Redesigning a minibinder against a DUF3016 domain-containing protein

The target is a DUF3016 domain-containing protein from Burkholderiales, and the chemical problem is its mixed surface. Greasy side chains along an exposed strand lie among arginines, while acidic residues and a histidine cluster close by. A binder has to cover the nonpolar patches, pair with charges of both signs, and avoid setting like against like. The structures described here are computed models, and each effect on binding is likewise a computational verdict, drawn from how a structure prediction model rated the interface; nothing was measured.

Target sequence: MLTLRFTSIALGLCLALAGTARAGSVTVAFAEPPARFSDAGDSFAEEKHNLQSLARHLEALGATLPAEQSLKIELIDVDLAGEMRFTRLSPGRMLRILRGGTDVPRVTLRYTLESNGRVLSSAEETVADLDYAHRGAGVHADSSLYFEKRMLTQWFRSRFASPGRP

Starting binder, 70 residues: MSREEAREILRENRRLIVIVEDDGLPILRIEDDGEVLEIRARDPSNLEIARIFIEVAEELGYRLRRRRRR

Backbone model:
């Protein structure tokens, strides 16, 4: 009698676990020195933090890939939204100003998409959001690296989204 | 920047201010003259400016929203 109950529970648990194990992967690397990123932060510590945050964001998108797929991304250059400019608010030093126009977020990356060990695509691309300021930009951005992450999510979906996903 | 300078900026026009927490440190976004000033406190040179704006905004009755994102 007890054995039938455990068997039913075990089958239910196996189905639940199988349903959660169907994600692919994204791994992110950074271009090695001596290359310097164009604008990844206002200080060395912030640059490191921002690059790690972008990498984590891209890696998290792997949950939307089919389980047989793996995507390797190398970040070659990062140019955050905005520009360092002098402002009346801090004479003698620059602060980051987001204006729109030419100060768009931009990332140069190289990627290889594989499925079951076979390369499906590989490219080097420069990703930019030329209209970032017009889509609720500025003070309404409510997360760290909002513009860059939105841009990278849109790029990822345009390249690797499976048909029929929401 | 002085507290009085920040007070003049924030009192002159009611500005939109958003504070985002990023790994324990604030990122402050302030609308200023049609542009957005972004102050990231992880840069040590920005810490004092960020503190001044936050304190003065609270003094002037701004509603400051702290957002936590991953």

In the starting model, the binder's third strand ran alongside the target strand holding Leu95 to Leu98, with backbone hydrogen bonds from binder Val36 to target Leu98 and from binder Glu38 to target Arg96. Around this core, binder Asp22 met target His49 and Ser144, binder Arg40 and Arg42 lay near target Glu46, and the binder's second helix approached target Arg93. Each candidate below was built on the best design so far, called the parent, and compared with it.

1. The first candidate placed leucine in place of Glu31, on the binder's second strand. It is predicted to bind worse, so the parent stayed as it was. Glu31 had only grazed target Val139, and Leu31 made an equally slight contact with target Gly138. The larger change was at binder Asp22, which lost its hydrogen bond to target His49. That lost polar contact may account for the decline, though the edit did not touch it directly.

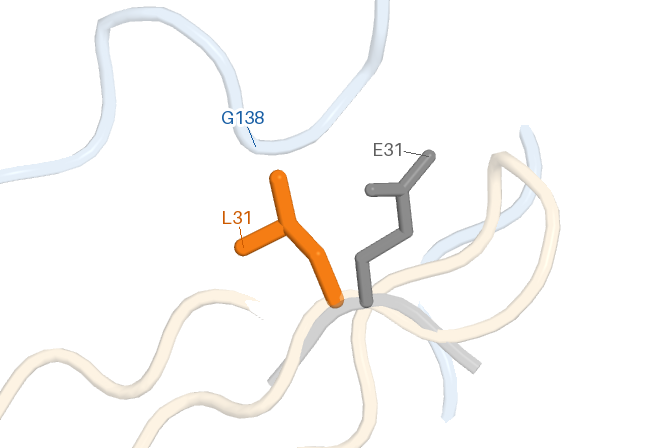
Leucine in place of Glu31 (orange, with the old side chain in gray), near target Gly138 (blue). Each close-up shows one of several predicted models, with close polar atoms joined by dashes; a bond that most other predictions lack is treated as absent in the text.

2. Three edits came together: methionine in place of Val20 on the first strand, methionine in place of Arg42 in the loop after the third strand, and lysine in place of Arg67 on the fourth strand. Predicted binding was greatly reduced, and the parent was kept. Val20 and Arg67 had both touched target Asp142, while Arg42 had lain against target Ala45, Glu46 and His49. The model could not place the new complex with confidence. Removing a positive charge near Glu46 is a plausible cost, but the three effects cannot be separated.

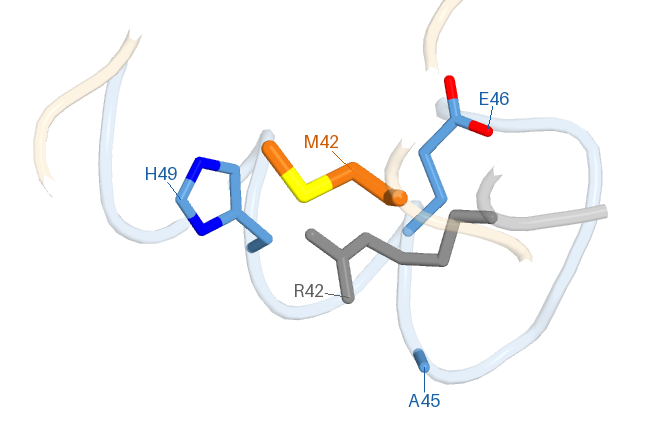
Methionine in place of Arg42, near target Ala45, Glu46 and His49.

3. The next candidate carried aspartate in place of Asn46, on the binder's second helix. It is predicted to bind much worse, and the edit was dropped. Asn46 had hydrogen-bonded to target Arg93; with Asp46, the model gave no reliable placement of the binder. An acid should attract an arginine, so simple charge does not explain this result.

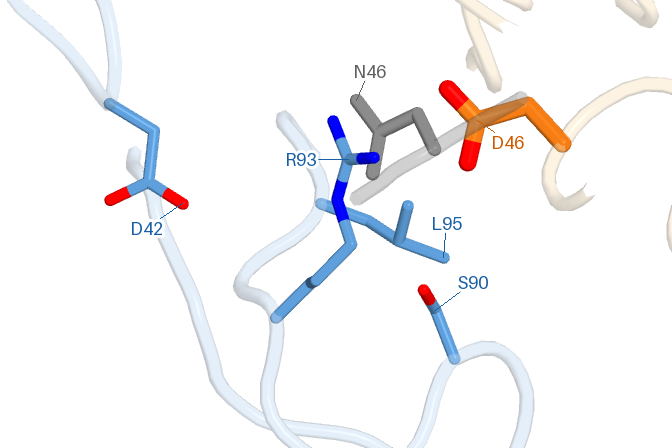
Aspartate in place of Asn46, with target Asp42, Ser90, Arg93 and Leu95.

4. Tyrosine in place of Arg67, on the fourth strand, was tried alone. Predicted binding was improved, and Tyr67 was carried into the parent. Both the old and the new side chain rested against target Asp142, so the contacts do not explain the gain. It came even though arginine, unlike tyrosine, has a charge opposite to that of Asp142.

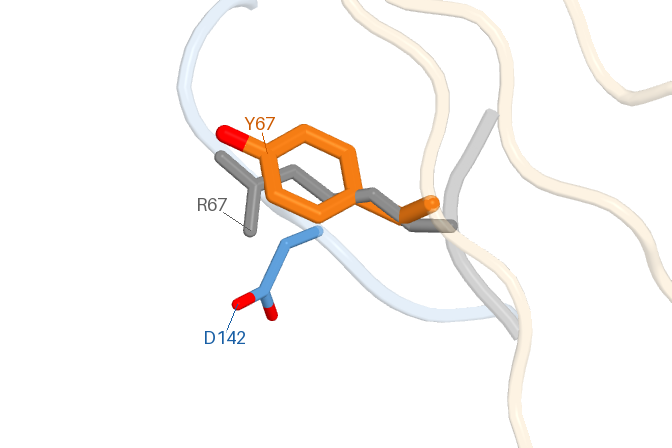
Tyrosine in place of Arg67, beside target Asp142.

5. Aspartate in place of Asn46 was tested again, now beside Tyr67. Predicted binding was again much worse, and Asn46 was retained. As before, the parent's hydrogen bond to target Arg93 gave way to a complex the model could not place with assurance. The new neighbor on the fourth strand had not made the acid acceptable, and the reason remained unclear.

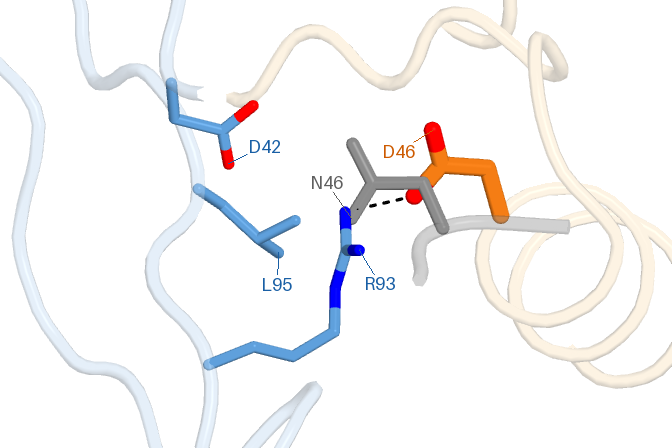
Aspartate in place of Asn46 in the parent with Tyr67, with target Asp42, Arg93 and Leu95.

6. This candidate combined leucine in place of Ile17 on the first strand, alanine in place of Arg40 on the third, and valine in place of Arg42 in the following loop. It is predicted to bind much worse, leaving the parent unchanged. Ile17 had made only a marginal contact with target Val139. Arg40 had formed a salt bridge with target Glu46 and a hydrogen bond to target Ser144, and Arg42 had touched Glu46 and His49. No trustworthy pose emerged for the variant. Losing two positive charges near an acid probably hurt, though the leucine edit was not tested separately.

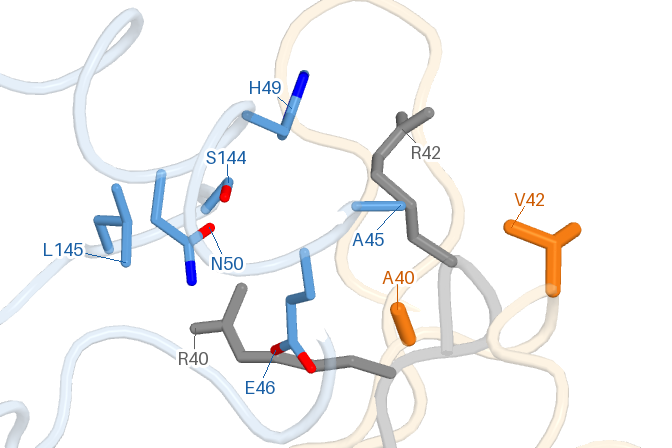
Valine in place of Arg42 and alanine in place of Arg40, laid onto the earlier design's pose, with target Ala45, Glu46, His49, Asn50, Ser144 and Leu145.

7. Isoleucine in place of Val36 on the third strand was joined by two edits on the second helix, glutamate in place of Ser45 and leucine in place of Ile49. The trio is predicted to bind better, and all three edits entered the parent. Ile36 kept its backbone hydrogen bond to target Leu98 and its contacts with Gly138 and Val139. Ser45 had hydrogen-bonded to target Arg93; Glu45 formed a salt bridge with it. Residue 49 shifted its contact from Arg93 to target Leu95. Opposite charges at Arg93 and a nonpolar match at Leu95 both suit the site, but the gain belongs to the set.

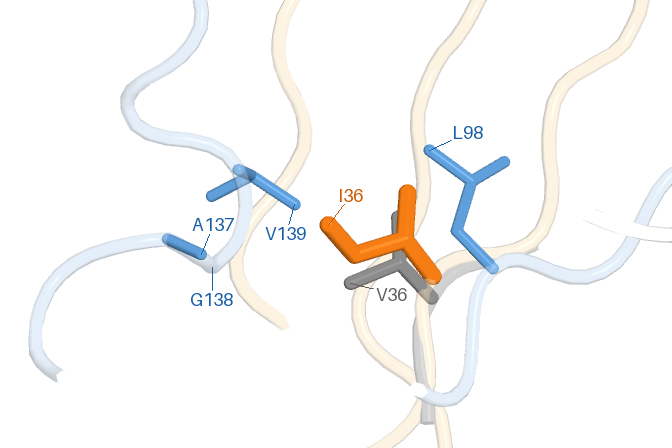
Isoleucine in place of Val36, with target Leu98, Ala137, Gly138 and Val139.

8. Glutamate in place of Arg40 reversed a charge on the third strand. Predicted binding was much reduced, and Arg40 stayed. In the parent it had paired with target Glu46 and hydrogen-bonded to target Ser144. The model was unsure where to put the Glu40 variant. An acid facing Glu46 would be expected to repel it, which fits the result.

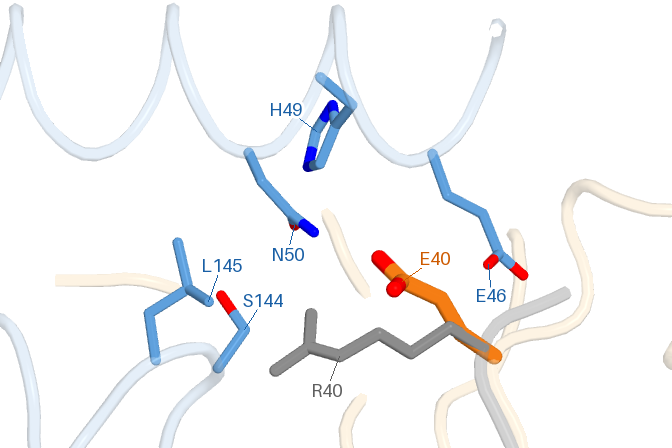
Glutamate in place of Arg40, with target Glu46, His49, Asn50, Ser144 and Leu145.

9. Three strand edits followed: isoleucine in place of Val18, valine in place of Ile27, and asparagine in place of Arg29. Together they are predicted to bind worse, and none was kept. Ile18 lost the old contact with target Val139, and Val27 met target Ser144 only weakly. Arg29 had hydrogen-bonded to the backbone of target Ala141 and Ser143; Asn29 kept only the bond to Ala141. Asparagine's shorter side chain may explain that partial loss, but not necessarily the whole decline.

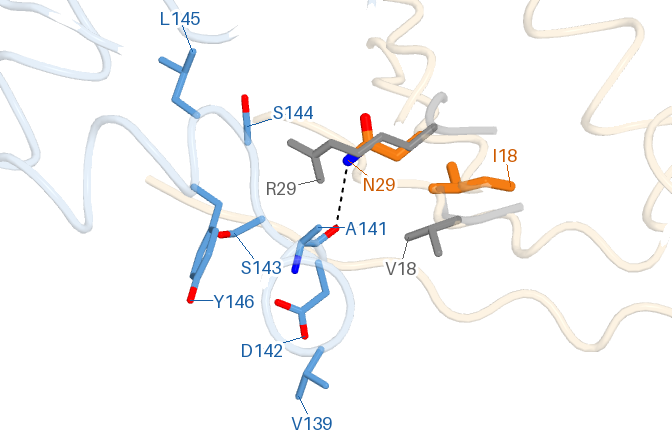
Asparagine in place of Arg29 and isoleucine in place of Val18, with target Val139, Ala141, Asp142, Ser143, Ser144, Leu145 and Tyr146.

10. The next set placed leucine in place of Asp22 on the first strand, glutamate in place of Arg29 on the second, and lysine in place of Arg69 near the binder's end. Predicted binding fell sharply, and the parent was retained. The binder took up a different pose. Asp22 had bonded to target His49 and Ser144, whereas Leu22 now lay against Arg93 and Leu95. Glu29 touched Gly136 instead of bonding to the backbone of Ala141 and Ser143, and Lys69 lost Arg69's salt bridge with target Asp142. Exchanging polar and charged partners for poorer matches is a likely cost, shared among the three.

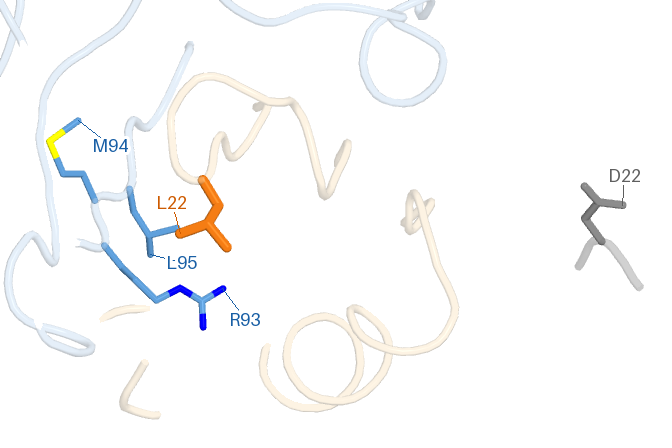
Leucine in place of Asp22, with the old binder laid onto the new pose and target Arg93, Met94 and Leu95 drawn.

11. Valine in place of Ile30, phenylalanine in place of Leu37 and histidine in place of Arg42 were tried as a group. The candidate is predicted to bind much worse, and the parent did not change. Ile30 had made a slight contact with target Val139, Leu37 had covered Leu89, Leu95 and Ile97, and Arg42 had hydrogen-bonded to His49 while touching Glu46. The model reached no dependable arrangement. Replacing Arg42 probably weakened the positive charge near Glu46, but the group does not reveal which edit mattered most.

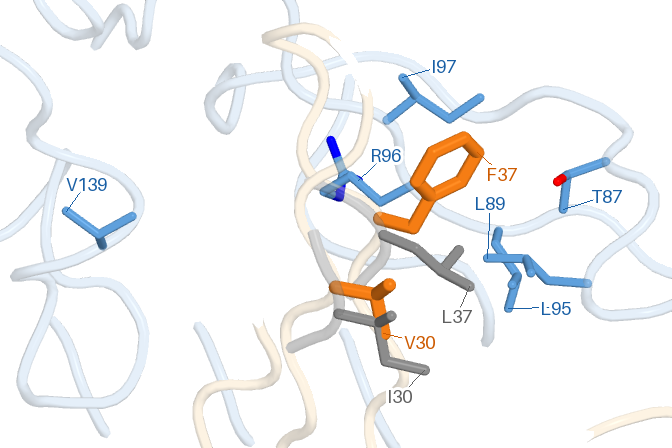
Phenylalanine in place of Leu37 and valine in place of Ile30, with target Thr87, Leu89, Leu95, Arg96, Ile97 and Val139.

12. Glutamine in place of Arg42 tested that loop position alone. It is predicted to bind much worse, so Arg42 remained. Gln42 kept contact with target Glu46 and His49 and even the hydrogen bond to His49. Elsewhere, binder Asp22 lost its bond to His49 and binder Arg40 its bond to Ser144. Since the direct contacts survived, the missing positive charge near Glu46 is the likeliest reason.

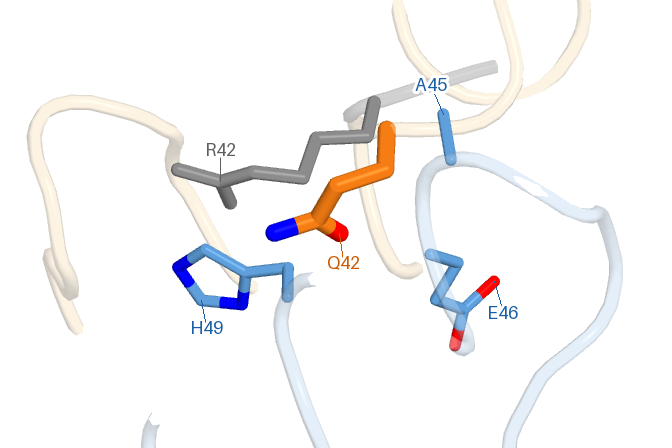
Glutamine in place of Arg42, with target Ala45, Glu46 and His49.

13. Serine in place of Asp32 on the second strand was combined with phenylalanine in place of Ile36 and arginine in place of Glu38 on the third. Predicted binding was far worse, and the parent was kept. Asp32 had sat lightly against target Arg88 and Leu89. Ile36 and Glu38 had paired through their backbones with target Leu98 and Arg96. The combined variant had no pose that could be trusted. Arg38 would bring positive charge toward Arg96, a plausible problem, but the edits were not separated.

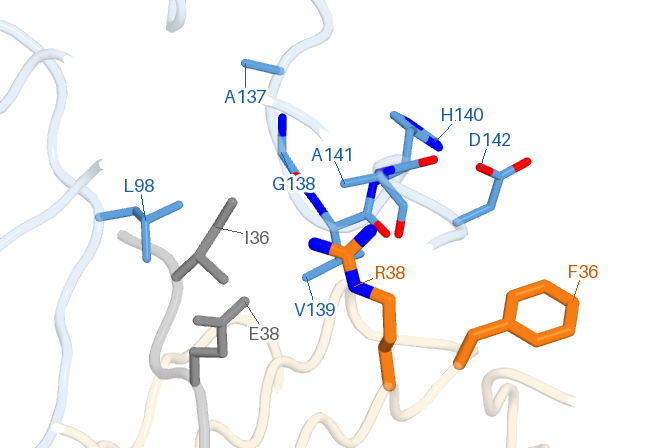
Phenylalanine in place of Ile36 and arginine in place of Glu38, laid onto the earlier design's pose, with target Leu98, Ala137, Gly138, Val139, His140, Ala141 and Asp142.

14. Histidine in place of Leu37 changed the middle of the third strand. It is predicted to bind better, and His37 joined the parent. Leu37 had covered target Leu89, Leu95 and Ile97. His37 kept Leu89 and Ile97, gave up Leu95, and gained a hydrogen bond to target Thr87. Away from the edit, binder Met1 now met Pro91, and binder Arg29 bonded to the backbone of Ser144. Histidine's mix of ring and polar atoms plausibly lets it serve both kinds of neighbor.

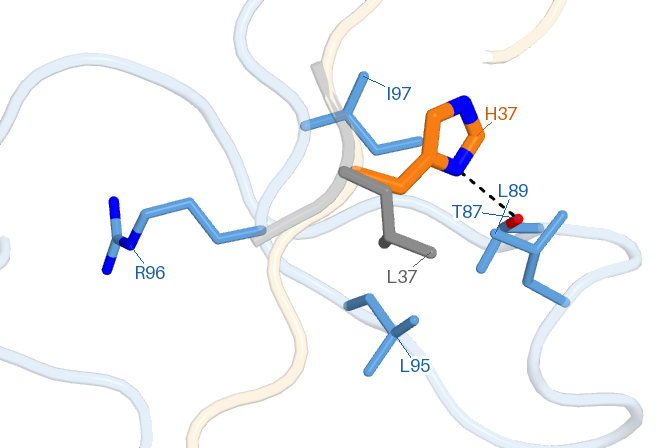
Histidine in place of Leu37, with target Thr87, Leu89, Leu95, Arg96 and Ile97.

15. Glutamate in place of Arg40 returned, this time in the parent with His37. Predicted binding was reduced, and arginine was kept. The salt bridge with target Glu46 and the hydrogen bond to the backbone of Ser144 disappeared, leaving two acids near each other. Binder Asp43 gained a salt bridge with target Arg93, evidently too little to compensate. Like charges at Glu46 again offer a simple explanation.

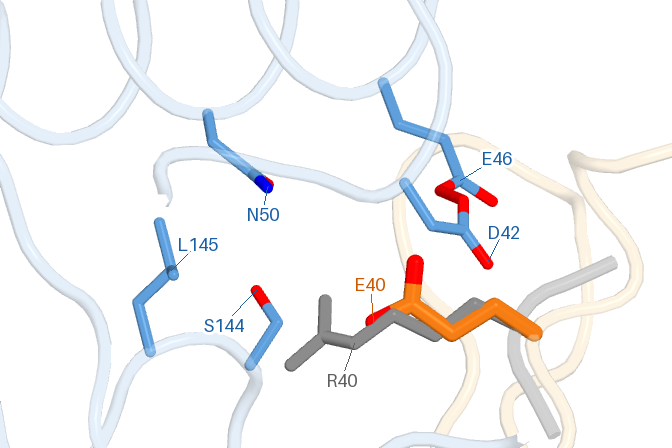
Glutamate in place of Arg40 in the parent with His37, with target Asp42, Glu46, Asn50, Ser144 and Leu145.

16. Aspartate in place of Asn46 was also revisited in this parent. It is predicted to bind much worse, and Asn46 stayed. This time Asp46 was placed, and it formed a salt bridge with target Arg93, as did binder Asp43. Meanwhile, binder Arg29 and Arg40 lost their bonds to the backbone of Ser144, and binder Arg42 lost its bond to His49. Those losses accompany the decline, but why this edit should cause them is not clear from the contacts.

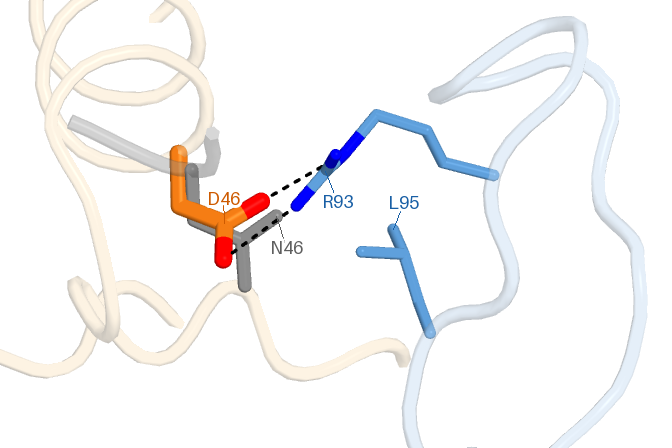
Aspartate in place of Asn46 in the parent with His37, with target Arg93 and Leu95.

17. Glutamine in place of Asp22, on the first strand, kept a polar side chain but removed its charge. Predicted binding was worse, and Asp22 was retained. Asp22 had hydrogen-bonded to target His49 and Ser144, despite lying near the like-charged Glu46. Gln22 held no lasting contact with the target, and neighboring Asp23 also left His49. Polarity alone was apparently not enough; the difference in charge or size may matter.

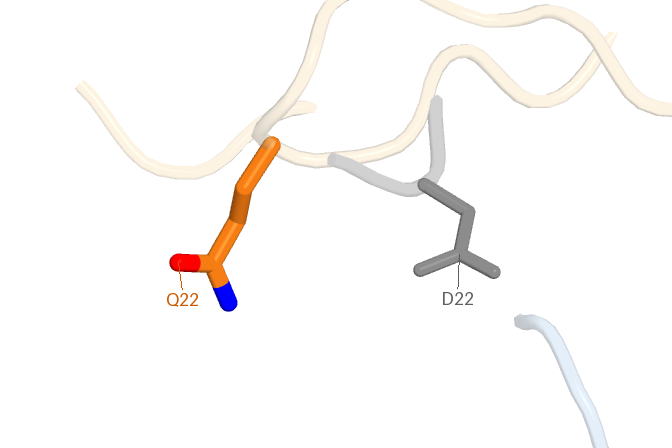
Glutamine in place of Asp22, with the old binder laid onto the new pose and no target residue close enough to be drawn.

18. Arginine in place of Ile30 put a charge on the second strand. The candidate is predicted to bind much worse, and Ile30 was kept. Ile30 had rested against target Leu89, a nonpolar match. With Arg30, the model could not commit to a binding arrangement. A charged side chain is probably a poor substitute beside that leucine.

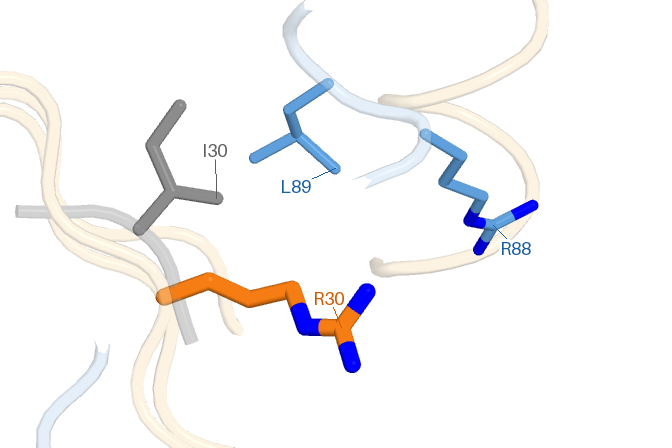
Arginine in place of Ile30, laid onto the earlier design's pose, with target Arg88 and Leu89.

19. Tryptophan in place of Asn46 brought a large aromatic ring to the second helix. It is predicted to bind worse, and the parent again stood. Trp46 covered target Arg93 and Leu95 but lacked Asn46's hydrogen bond to Arg93. Binder Arg29 also lost its bond to the backbone of Ser144. The added surface contact apparently did not repay the lost polar ones.

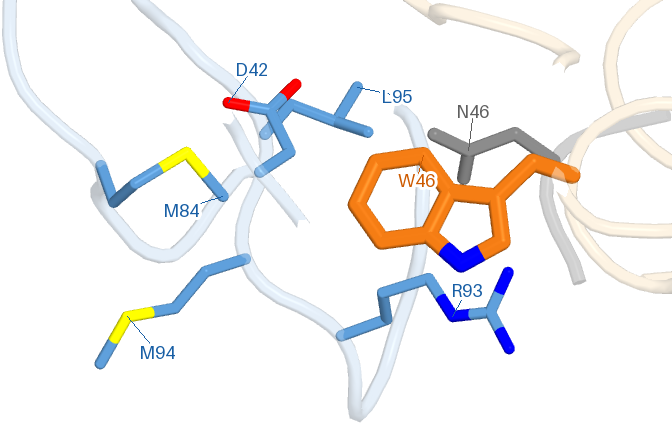
Tryptophan in place of Asn46, with target Asp42, Met84, Arg93, Met94 and Leu95.

The best design was therefore the parent with His37, which differs from the start by Ile36, His37, Glu45, Leu49 and Tyr67. It is predicted to bind far better than the starting binder, and its modelled interface is confident.

Best binder: MSREEAREILRENRRLIVIVEDDGLPILRIEDDGEIHEIRARDPENLELARIFIEVAEELGYRLRRYRRR

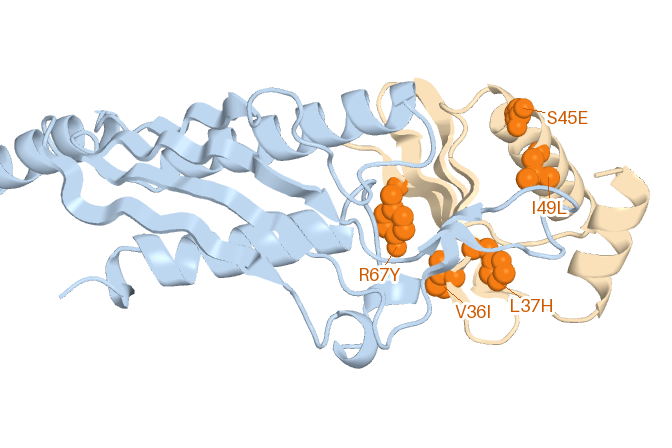
The whole final complex, with the target in pale blue, the binder in pale orange, and the side chains that differ from the start as orange spheres.

What this target wants, as far as the predictions show, is a binder that matches each patch in kind. Near target Glu46, they favor arginine at binder positions 40 and 42. Glutamate at 40 failed twice on its own, and neutral glutamine at 42 failed even with its direct contacts intact. Near His49 and Ser144, they favor aspartate at 22; glutamine was worse alone, and leucine failed within a group.

Around Arg93, the predictions favor asparagine at 46 over both aspartate and tryptophan. A new salt bridge or a broader contact is no guarantee of improvement. Glutamate at 45 and leucine at 49 look suitable for Arg93 and Leu95, but they were tested only together, alongside isoleucine at 36.

Along the central strands, position 30 should stay nonpolar against Leu89, with arginine to be avoided. Histidine is favored at 37, where it reaches Thr87 while still covering Leu89 and Ile97. Tyrosine is favored at 67 beside Asp142, for reasons the contacts leave open. Keeping Arg29, Asp32 and Glu38 is the cautious choice, since their replacements failed only in groups. Above all, the predictions warn against placing acids near Glu46, removing the arginines that answer it, or giving up polar contacts for bulk.